# Fitting a minibinder to a Vibrio response regulator

How can a small protein grip a surface that mixes a strand, with its backbone hydrogen-bonding groups, and a neighbouring helix, where oily and charged side chains sit together? A response regulator transcription factor from Vibrio poses this problem for an 85-residue minibinder.

Target sequence, possibly a single domain: MKCLVVDDHPIVGAAVKSTIGQLPYISAVDSEPSAEKALQLATSQHYDLLVLDVDLGDSNGFDFLTRIRARGYRGKVLFLSADKNAIHADTAMKLNANGFVYKSESLETLGGAIESILQGYSYFKFPHKDQQRQLGKPLSTREKMVLDYLIQGKGNADIAEVLSLSAKTVSTYKARILKKYNANNIVELITMLK

Starting binder: MSEEEEERERRLRLLSLLIKVRRALSRGEKYSVVEEGNVRVEIRREEDDYVVVKIDVNGRKYLLHATAEEIEDPIIYVVLEAENQ

Predicted complex (target, then binder):
């Protein structure tokens, strides 16, 4: 079986390609970060499985699927999402995708999902109902320290100085904190923590 | 059969299935199978209150992963979508 991976993050696309290439039923895997080039590839070659990132930069994987199906694609489809948004899982199911997995899952979990899809299952992982809960994954000690300063309104440079970290390291911790609380920005995070 | 009668029968079958699923989950068994009409649901308990649920509806097969507390809504969605074709 032949697979096409469409993800505008080349490092992620390479990791997914490597994982899929280890599966016993897969003879070839192509990875294409450009949605427009991926559409050309999928129109000119035969693929049995498409692995589509929901977010393709200037476009999205749902639009890509609609466009490739209009061109006659009838193979299997797995969506990947960086965002634990229930609307994305629901949209994928209503489009009759064969699966939906989050990028935050392990590569082993991705491989298992793909094997299940190739065996004829529709694989869906639904997000937790996380509305009132502040029980995201536990914060590390460093993340807790960074969060305390973020609540005080300190910028990345000030936090880096106080904690003897690089500004890049503080930005990484900030991103992890936002992800663990499923917040899009610091204002939203502070509102959630009242 | 009228559309109202078919809708009522679908609701009754779904309710009966959910009662069986809730009973299986409350018993805490490692593995359970629940059947209602042409719907087959296999429930496997994992660690940390997670369940893996396999659903077969008229040969359409689904594999759902959620917590025991959150699994019922996905089951409802899948059964309703599979019956609507």
């Amino acid at each position: 079986m032949k697979c096409l991976v469409v993800d505008d993050h080349p490092i992620v696309g390479a990791a997914v390609k490597s994982t899929i290439g280890q599966l016993p039923y897969i003879s070839a895997v192509d990875s294409e970060p450009s949605a427009e080039k991926a559409l050309q590839l999928a129109t000119s070659q035969h693929y049995d499985l498409l692995v589509l990132d929901v977010d393709l930069g200037d476009s999205n994987g749902f639009d890509f699927l609609t466009r490739i199906r209009a061109r006659g694609y009838r193979g299997k489809v797995l969506f990947l999402s960086a965002d634990k948004n229930a609307i994305h899982a629901d949209t994928a199911m209503k489009l009759n995708a064969n699966g939906f997995v989050y990028k935050s899952e392990s590569l082993e979990t991705l491989g298992g999902a793909i094997e299940s899809i190739l065996q004829g299952y529709s694989y869906f992982k639904f997000p937790h109902k996380d509305q009132q809960r502040q029980l995201g994954k536990p914060l590390s000690t460093r993340e807790k320290m960074v969060l305390d300063y973020l609540i005080q309104g300190k910028g990345n440079a000030d936090i880096a100085e106080v904690l003897s970290l690089s500004a890049k390291t503080v930005s990484t911790y900030k991103a992890r904190i936002l992800k663990k609380y499923n917040a899009n920005n610091i204002v939203e995070l502070i509102t959630m923590l009242k | 059969m009228s559309e109202e009668e078919e809708e009522r029968e679908r609701r009754l079958r779904l309710l009966s299935l959910l009662i069986k699923v809730r009973r299986a989950l409350s018993r805490g068994e490692k593995y359970s199978v629940v059947e209602e009409g042409n719907v087959r649901v296999e429930i496997r308990r994992e660690e940390d209150d997670y369940v893996v649920v396999k659903i077969d509806v008229n040969g359409r097969k689904y594999l759902l992963h959620a917590t025991a507390e959150e699994i019922e809504d996905p089951i409802i969605y899948v059964v309703l979508e599979a019956e609507n074709q």

All structures and outcomes here are model predictions, not experimental results.

At the start, the binder's fourth strand pairs with target Ser122 and Phe124, while its second helix meets target Met93, Lys94, Phe126 and His128. Residues numbered 90 or above belong to the target, and the rest to the binder. Each candidate is made from, and compared with, the best design so far, called the reference.

## Arg61 and Pro64

Problem: How does the fourth strand take arginine in place of Lys61 and proline in place of Leu64?

Solution: The pair is predicted to be damaging and is dropped. Lys61 lies against target Tyr121 and pairs with the Ser122 backbone, while Leu64 grazes Phe124 and Phe126. The candidate has no reliable placement. Proline, lacking an amide hydrogen, may disrupt the strand, though neither change is tested alone.

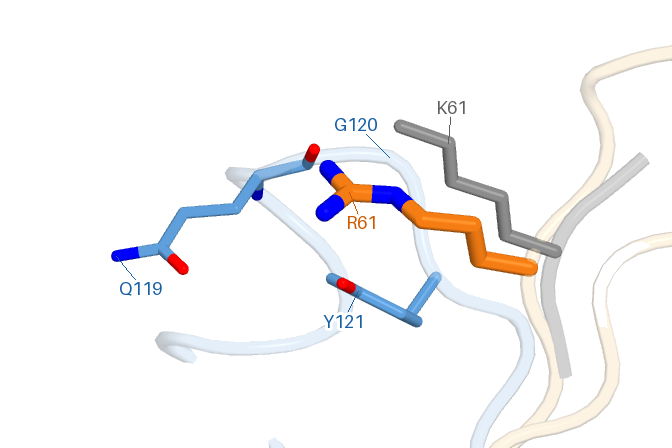
Arginine (orange) in place of Lys61 (gray), near target Gln119, Gly120 and Tyr121 (blue). Only one of the repeated predictions is pictured each time, with dashes for its possible hydrogen bonds; some don't hold up in repeat predictions, and the text doesn't count them.

## Glu26

Problem: What follows from glutamate in place of Ser26, in the first helix?

Solution: The model sees little difference, and the reference stays. Neither residue makes lasting contact with the target. Elsewhere, Tyr50 settles against target Lys125 without evident benefit.

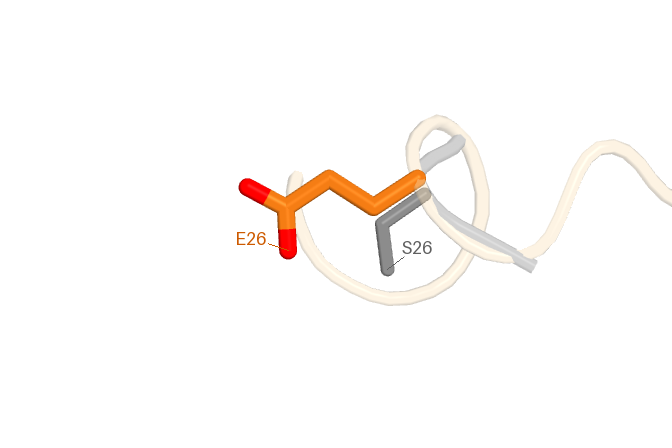
Glutamate in place of Ser26, with no target residue close enough to draw.

## His62 and Gln77

Problem: What happens with histidine in place of Tyr62, in the fourth strand, and glutamine in place of Tyr77, in the second helix?

Solution: This candidate underperforms in silico and is set aside. Tyr62 rests on target Ser122, and Tyr77 on Met93 and Lys94. With smaller, more polar replacements, the model cannot place the binder confidently, perhaps because too much nonpolar surface is lost.

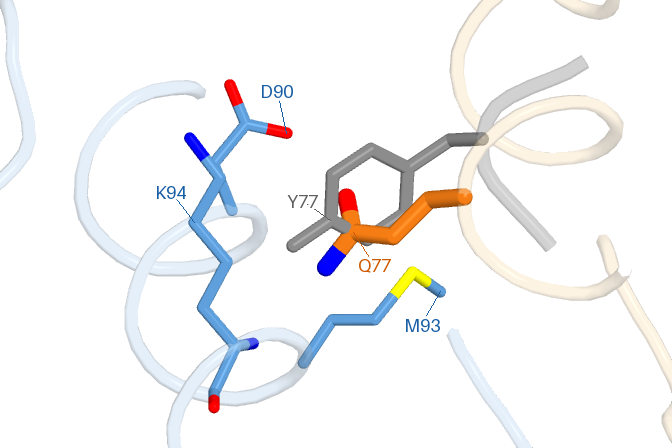
Glutamine in place of Tyr77, near target Asp90, Met93 and Lys94.

## Asp69

Problem: Does aspartate in place of Glu69, in the second helix, matter?

Solution: It is predicted to be tolerated, with no gain, so the reference stands. Glu69 has no stable target contact, and aspartate, carrying the same charge, only brushes Lys129.

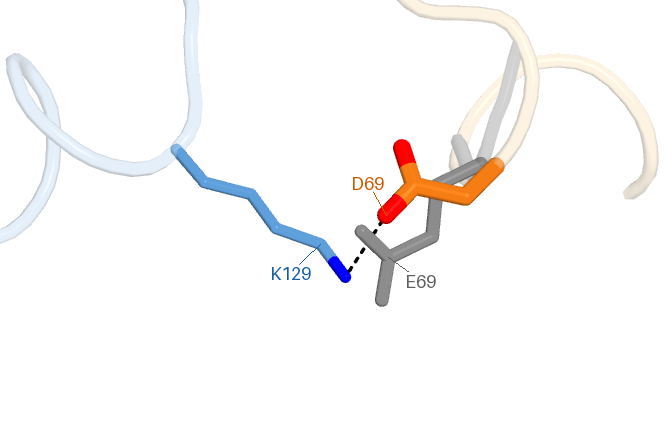
Aspartate in place of Glu69, near target Lys129.

## Arg65

Problem: How does arginine in place of His65, in the fourth strand, compare?

Solution: By the model, it is about equally likely to bind, and it is not kept. Histidine contacts target Lys125. Arginine retains that, leans on and hydrogen-bonds to Tyr123, and pairs its backbone with Phe124 and Phe126. These additions do not explain the level result.

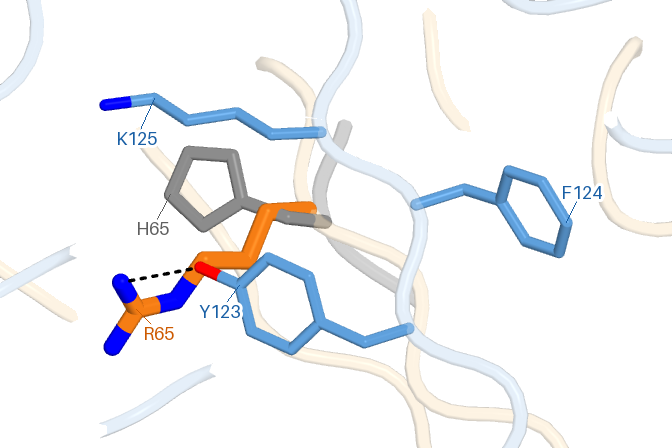
Arginine in place of His65, beside target Tyr123, Phe124 and Lys125.

## Val65 and Ala78

Problem: What about valine in place of His65, with alanine in place of Val78 in the second helix?

Solution: The candidate is far superior by the score and becomes the reference. Val65 keeps target Lys125, adds Tyr123 and forms backbone hydrogen bonds with Phe124 and Phe126. Ala78 only skims Met93, against which Val78 rests, and Tyr50 gains Lys125.

Arg65 makes similar contacts, so these alone cannot explain the gain. Valine's branched side chain favors strands and alanine favors helices, so either or both may steady the binding shape.

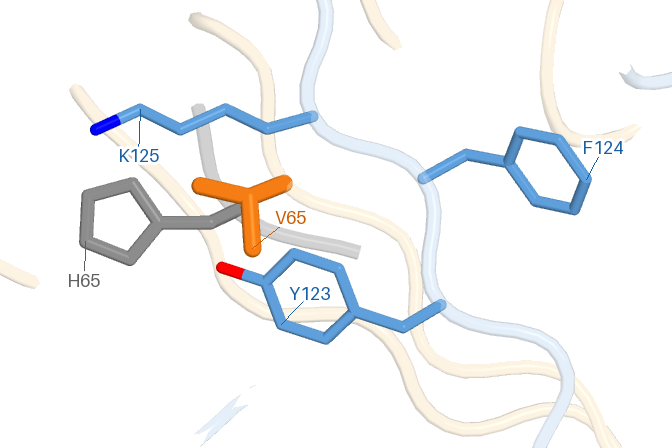
Valine in place of His65, beside target Tyr123, Phe124 and Lys125.

## Ala60, Met64 and Val67

Problem: How does the fourth strand fare with alanine in place of Arg60, methionine in place of Leu64 and valine in place of Thr67?

Solution: The model rates this candidate less likely to bind, and it is dropped. Position 60 loses a faint contact with target Asn96, position 64 adds Met93 to Phe124, and position 67 stays on His128. Glu70 gains a hydrogen bond to His128, but Val65 loses Tyr123. That loss may matter, although no single change can be blamed.

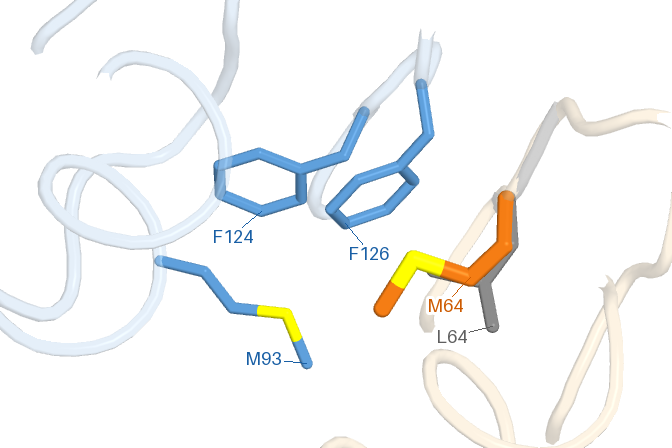
Methionine in place of Leu64, near target Met93, Phe124 and Phe126.

## Glu63 and Phe64

Problem: What comes of glutamate in place of Leu63 and phenylalanine in place of Leu64?

Solution: The pair is predicted to be severely damaging, leaving the reference in place. Leu63 lies on target Tyr121 and Tyr123 and pairs with the Ser122 and Phe124 backbone, while Leu64 touches Phe124. No dependable complex emerges afterward. Burying a charge against the tyrosines may be costly, and phenylalanine may crowd the adjoining space.

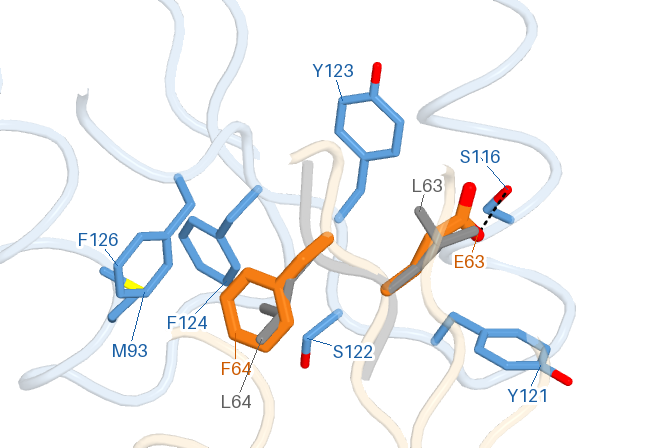
Glutamate in place of Leu63 and phenylalanine in place of Leu64, near target Met93, Tyr121, Tyr123 and Phe124.

## Lys50 and Trp63

Problem: What is the effect of lysine in place of Tyr50, in the third strand, and tryptophan in place of Leu63?

Solution: This candidate is far inferior by the score and is discarded. In the reference, Tyr50 meets target Lys125 and Leu63 meets Tyr121 and Tyr123, but the new binder's position is uncertain. Lys50 could repel Lys125, and tryptophan could be too bulky for the paired strands.

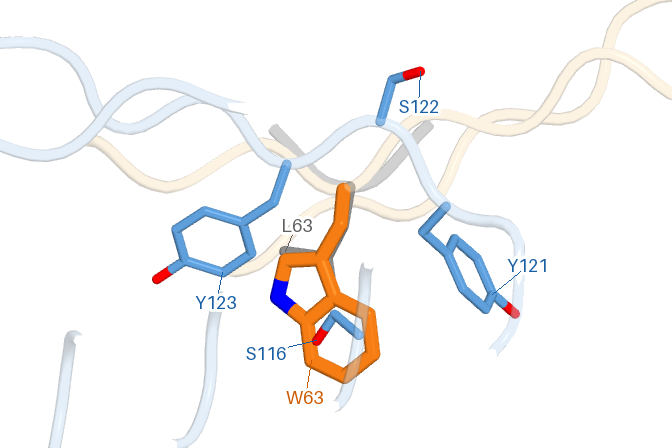
Tryptophan in place of Leu63, near target Ser116, Tyr121, Ser122 and Tyr123.

## Arg54, Lys64 and Phe69

Problem: How does the binder take arginine in place of Lys54, in the third strand, lysine in place of Leu64 and phenylalanine in place of Glu69?

Solution: It underperforms badly in silico, and the reference holds. The original residues touch target Tyr121, Phe124 and, lightly, Lys129, respectively. The candidate yields no trustworthy arrangement. A charge beside Phe124 is a plausible cause, but the other changes may contribute.

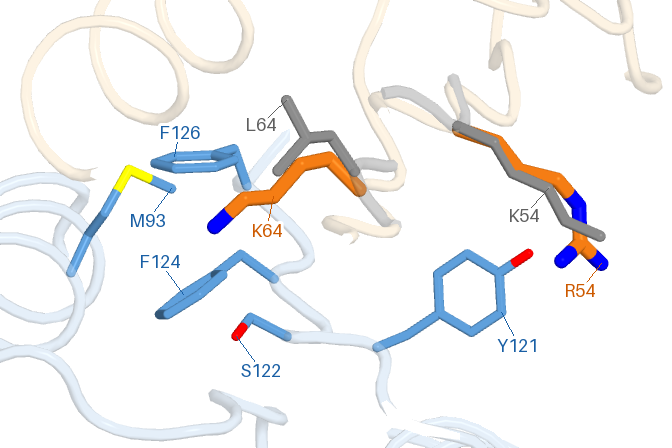
Lysine in place of Leu64 and arginine in place of Lys54, near target Met93, Tyr121, Phe124 and Phe126.

## Trp50 and Trp65

Problem: What results from tryptophan in place of both Tyr50 and Val65?

Solution: The pair is inferior by the score and is not kept. Trp50 extends from target Lys125 to Phe126 and His128, while Trp65 keeps valine's contacts and adds a hydrogen bond to Tyr123. The contacts do not explain the decline, though two large rings might strain the fit.

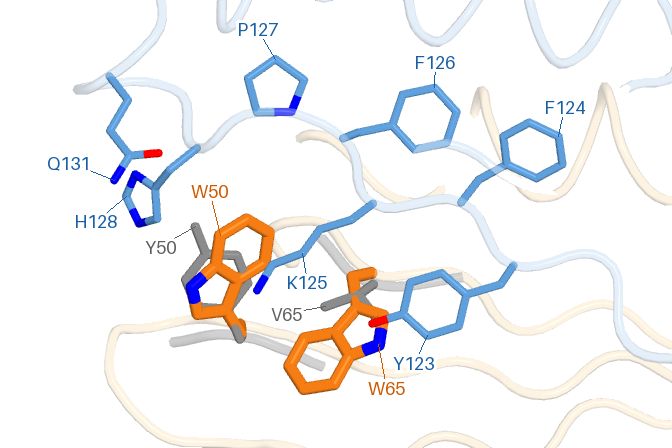
Tryptophan in place of Tyr50 and Val65, near target Tyr123, Lys125, Phe126 and His128.

## Leu77

Problem: How does leucine in place of Tyr77 compare?

Solution: The change is predicted to be advantageous and enters the reference. Leucine keeps tyrosine's contacts with target Met93 and Lys94 and adds Asp90. A compact, helix-favoring side chain probably fits better against methionine and the hydrocarbon stem of lysine.

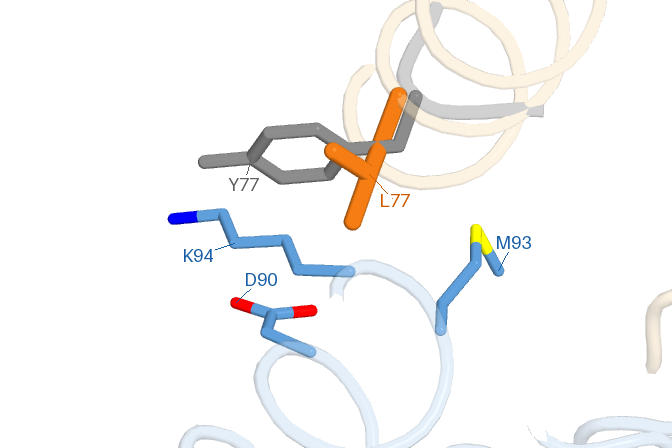
Leucine in place of Tyr77, near target Asp90, Met93 and Lys94.

## Leu81

Problem: What does leucine in place of Glu81, one helical turn further on, do?

Solution: By the model, this candidate is more likely to bind, and it becomes the reference. Glutamate rests on target Lys94, whereas leucine covers Met93 too, although Tyr50 loses some contact with His128. Extending the nonpolar patch seems worth more than an opposite charge near the lysine.

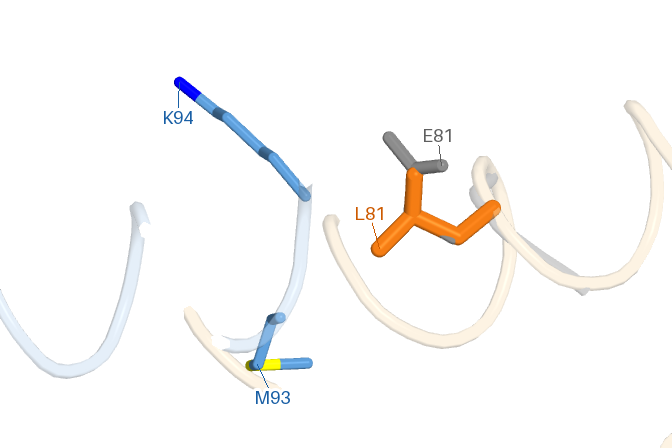
Leucine in place of Glu81, beside target Met93 and Lys94.

## Ile63, Gly70 and Ser76

Problem: What follows from isoleucine in place of Leu63, plus glycine in place of Glu70 and serine in place of Ile76 in the second helix?

Solution: The candidate outperforms the reference in silico, and all three changes carry forward. Ile63 preserves leucine's tyrosine contacts and backbone pairing. Gly70 gives up contacts with target His128 and Lys129, and position 76 remains off the interface. Elsewhere, Glu69 forms a salt bridge with Lys129, Leu64 reaches Met93 and Lys54 leaves Tyr121. Isoleucine's strand preference or the salt bridge may help, but credit cannot be divided.

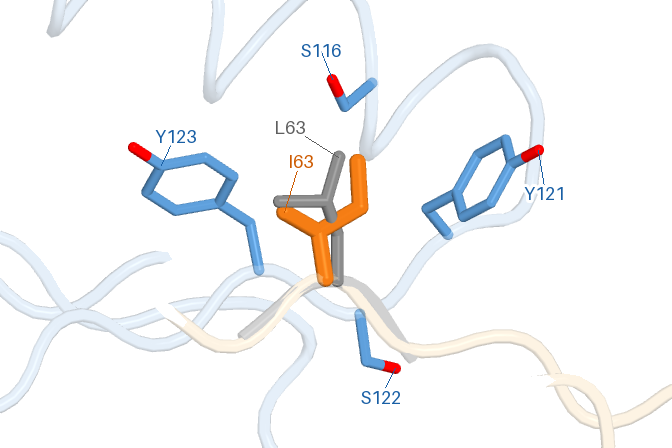
Isoleucine in place of Leu63, near target Ser116, Tyr121, Ser122 and Tyr123.

## Ile65

Problem: Does isoleucine in place of Val65 make a difference?

Solution: The change is predicted to be neutral, so valine stays. Both branched residues lie against target Tyr123 and Lys125 and pair with the Phe124 and Phe126 backbone. The extra carbon apparently adds little.

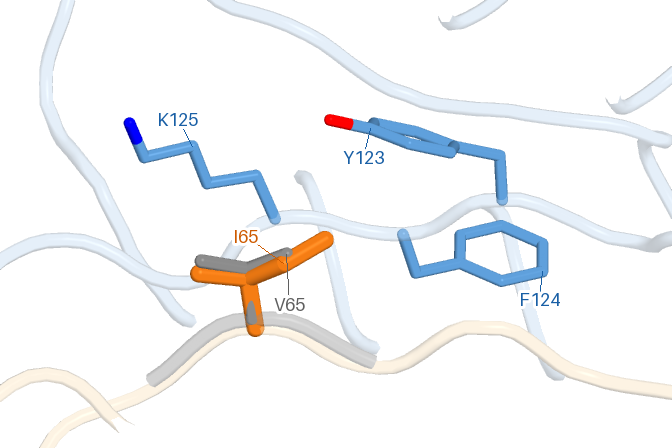
Isoleucine in place of Val65, beside target Tyr123, Phe124 and Lys125.

## His50 and Arg64

Problem: What happens with histidine in place of Tyr50 and arginine in place of Leu64?

Solution: The model finds this candidate much less likely to bind, and it is dropped. Tyr50 rests on target Lys125 and hydrogen-bonds to the His128 backbone, but histidine only grazes them. Arg64 keeps Phe124, trades Met93 for Phe126 and hydrogen-bonds to Ser122. The binder shifts: Lys54 regains Tyr121, but Arg60 loses its hydrogen bond to Asn96, and Tyr62 leaves Met93 and Phe124. The new polar bonds seem poor compensation for disturbed nonpolar packing.

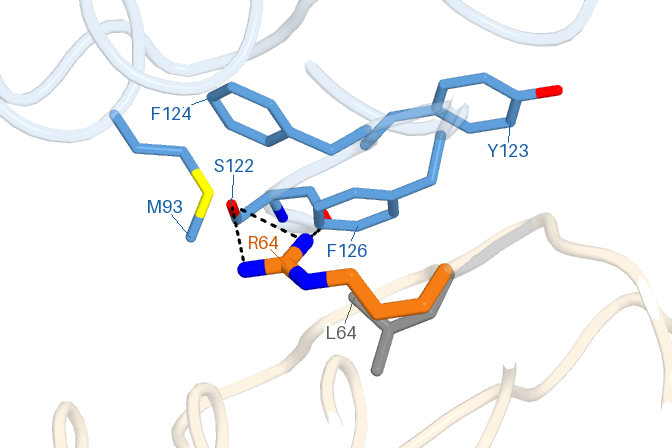
Arginine in place of Leu64, near target Met93, Ser122, Phe124 and Phe126.

## The final design

The best design carries Ile63, Val65, Gly70, Ser76, Leu77, Ala78 and Leu81. It is far superior to the start by the score, with a confidently predicted interface.

Final sequence: MSEEEEERERRLRLLSLLIKVRRALSRGEKYSVVEEGNVRVEIRREEDDYVVVKIDVNGRKYILVATAEGIEDPISLAVLLAENQ

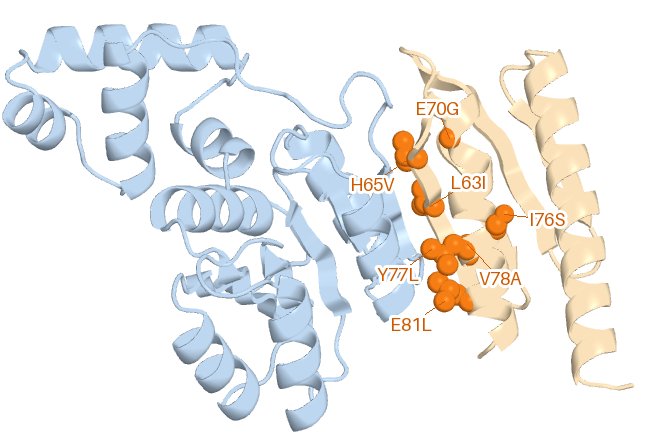
The final complex, with the target pale blue, the binder pale orange and side chains that differ from the start as orange spheres.

## What this target wants

The predictions favor a strand whose residues 61, 63 and 65 pair with the target backbone at Ser122, Phe124 and Phe126. Medium-sized aliphatic side chains suit the target's tyrosines: isoleucine or leucine at 63, and valine or isoleucine at 65. On the strand's other face, Tyr62 and Leu64 cover target Met93 and Phe124.

The model also favors leucines at 77 and 81 against target Met93 and Lys94. Around this core, Tyr50 meets Lys125, Pro74 meets Phe126, Arg60 hydrogen-bonds to Asn96, and Glu69 pairs with Lys129.

The predictions argue against charges or large rings at 63 and 64, proline within the pairing strand, and replacing Tyr50, although all these warnings come from combined changes.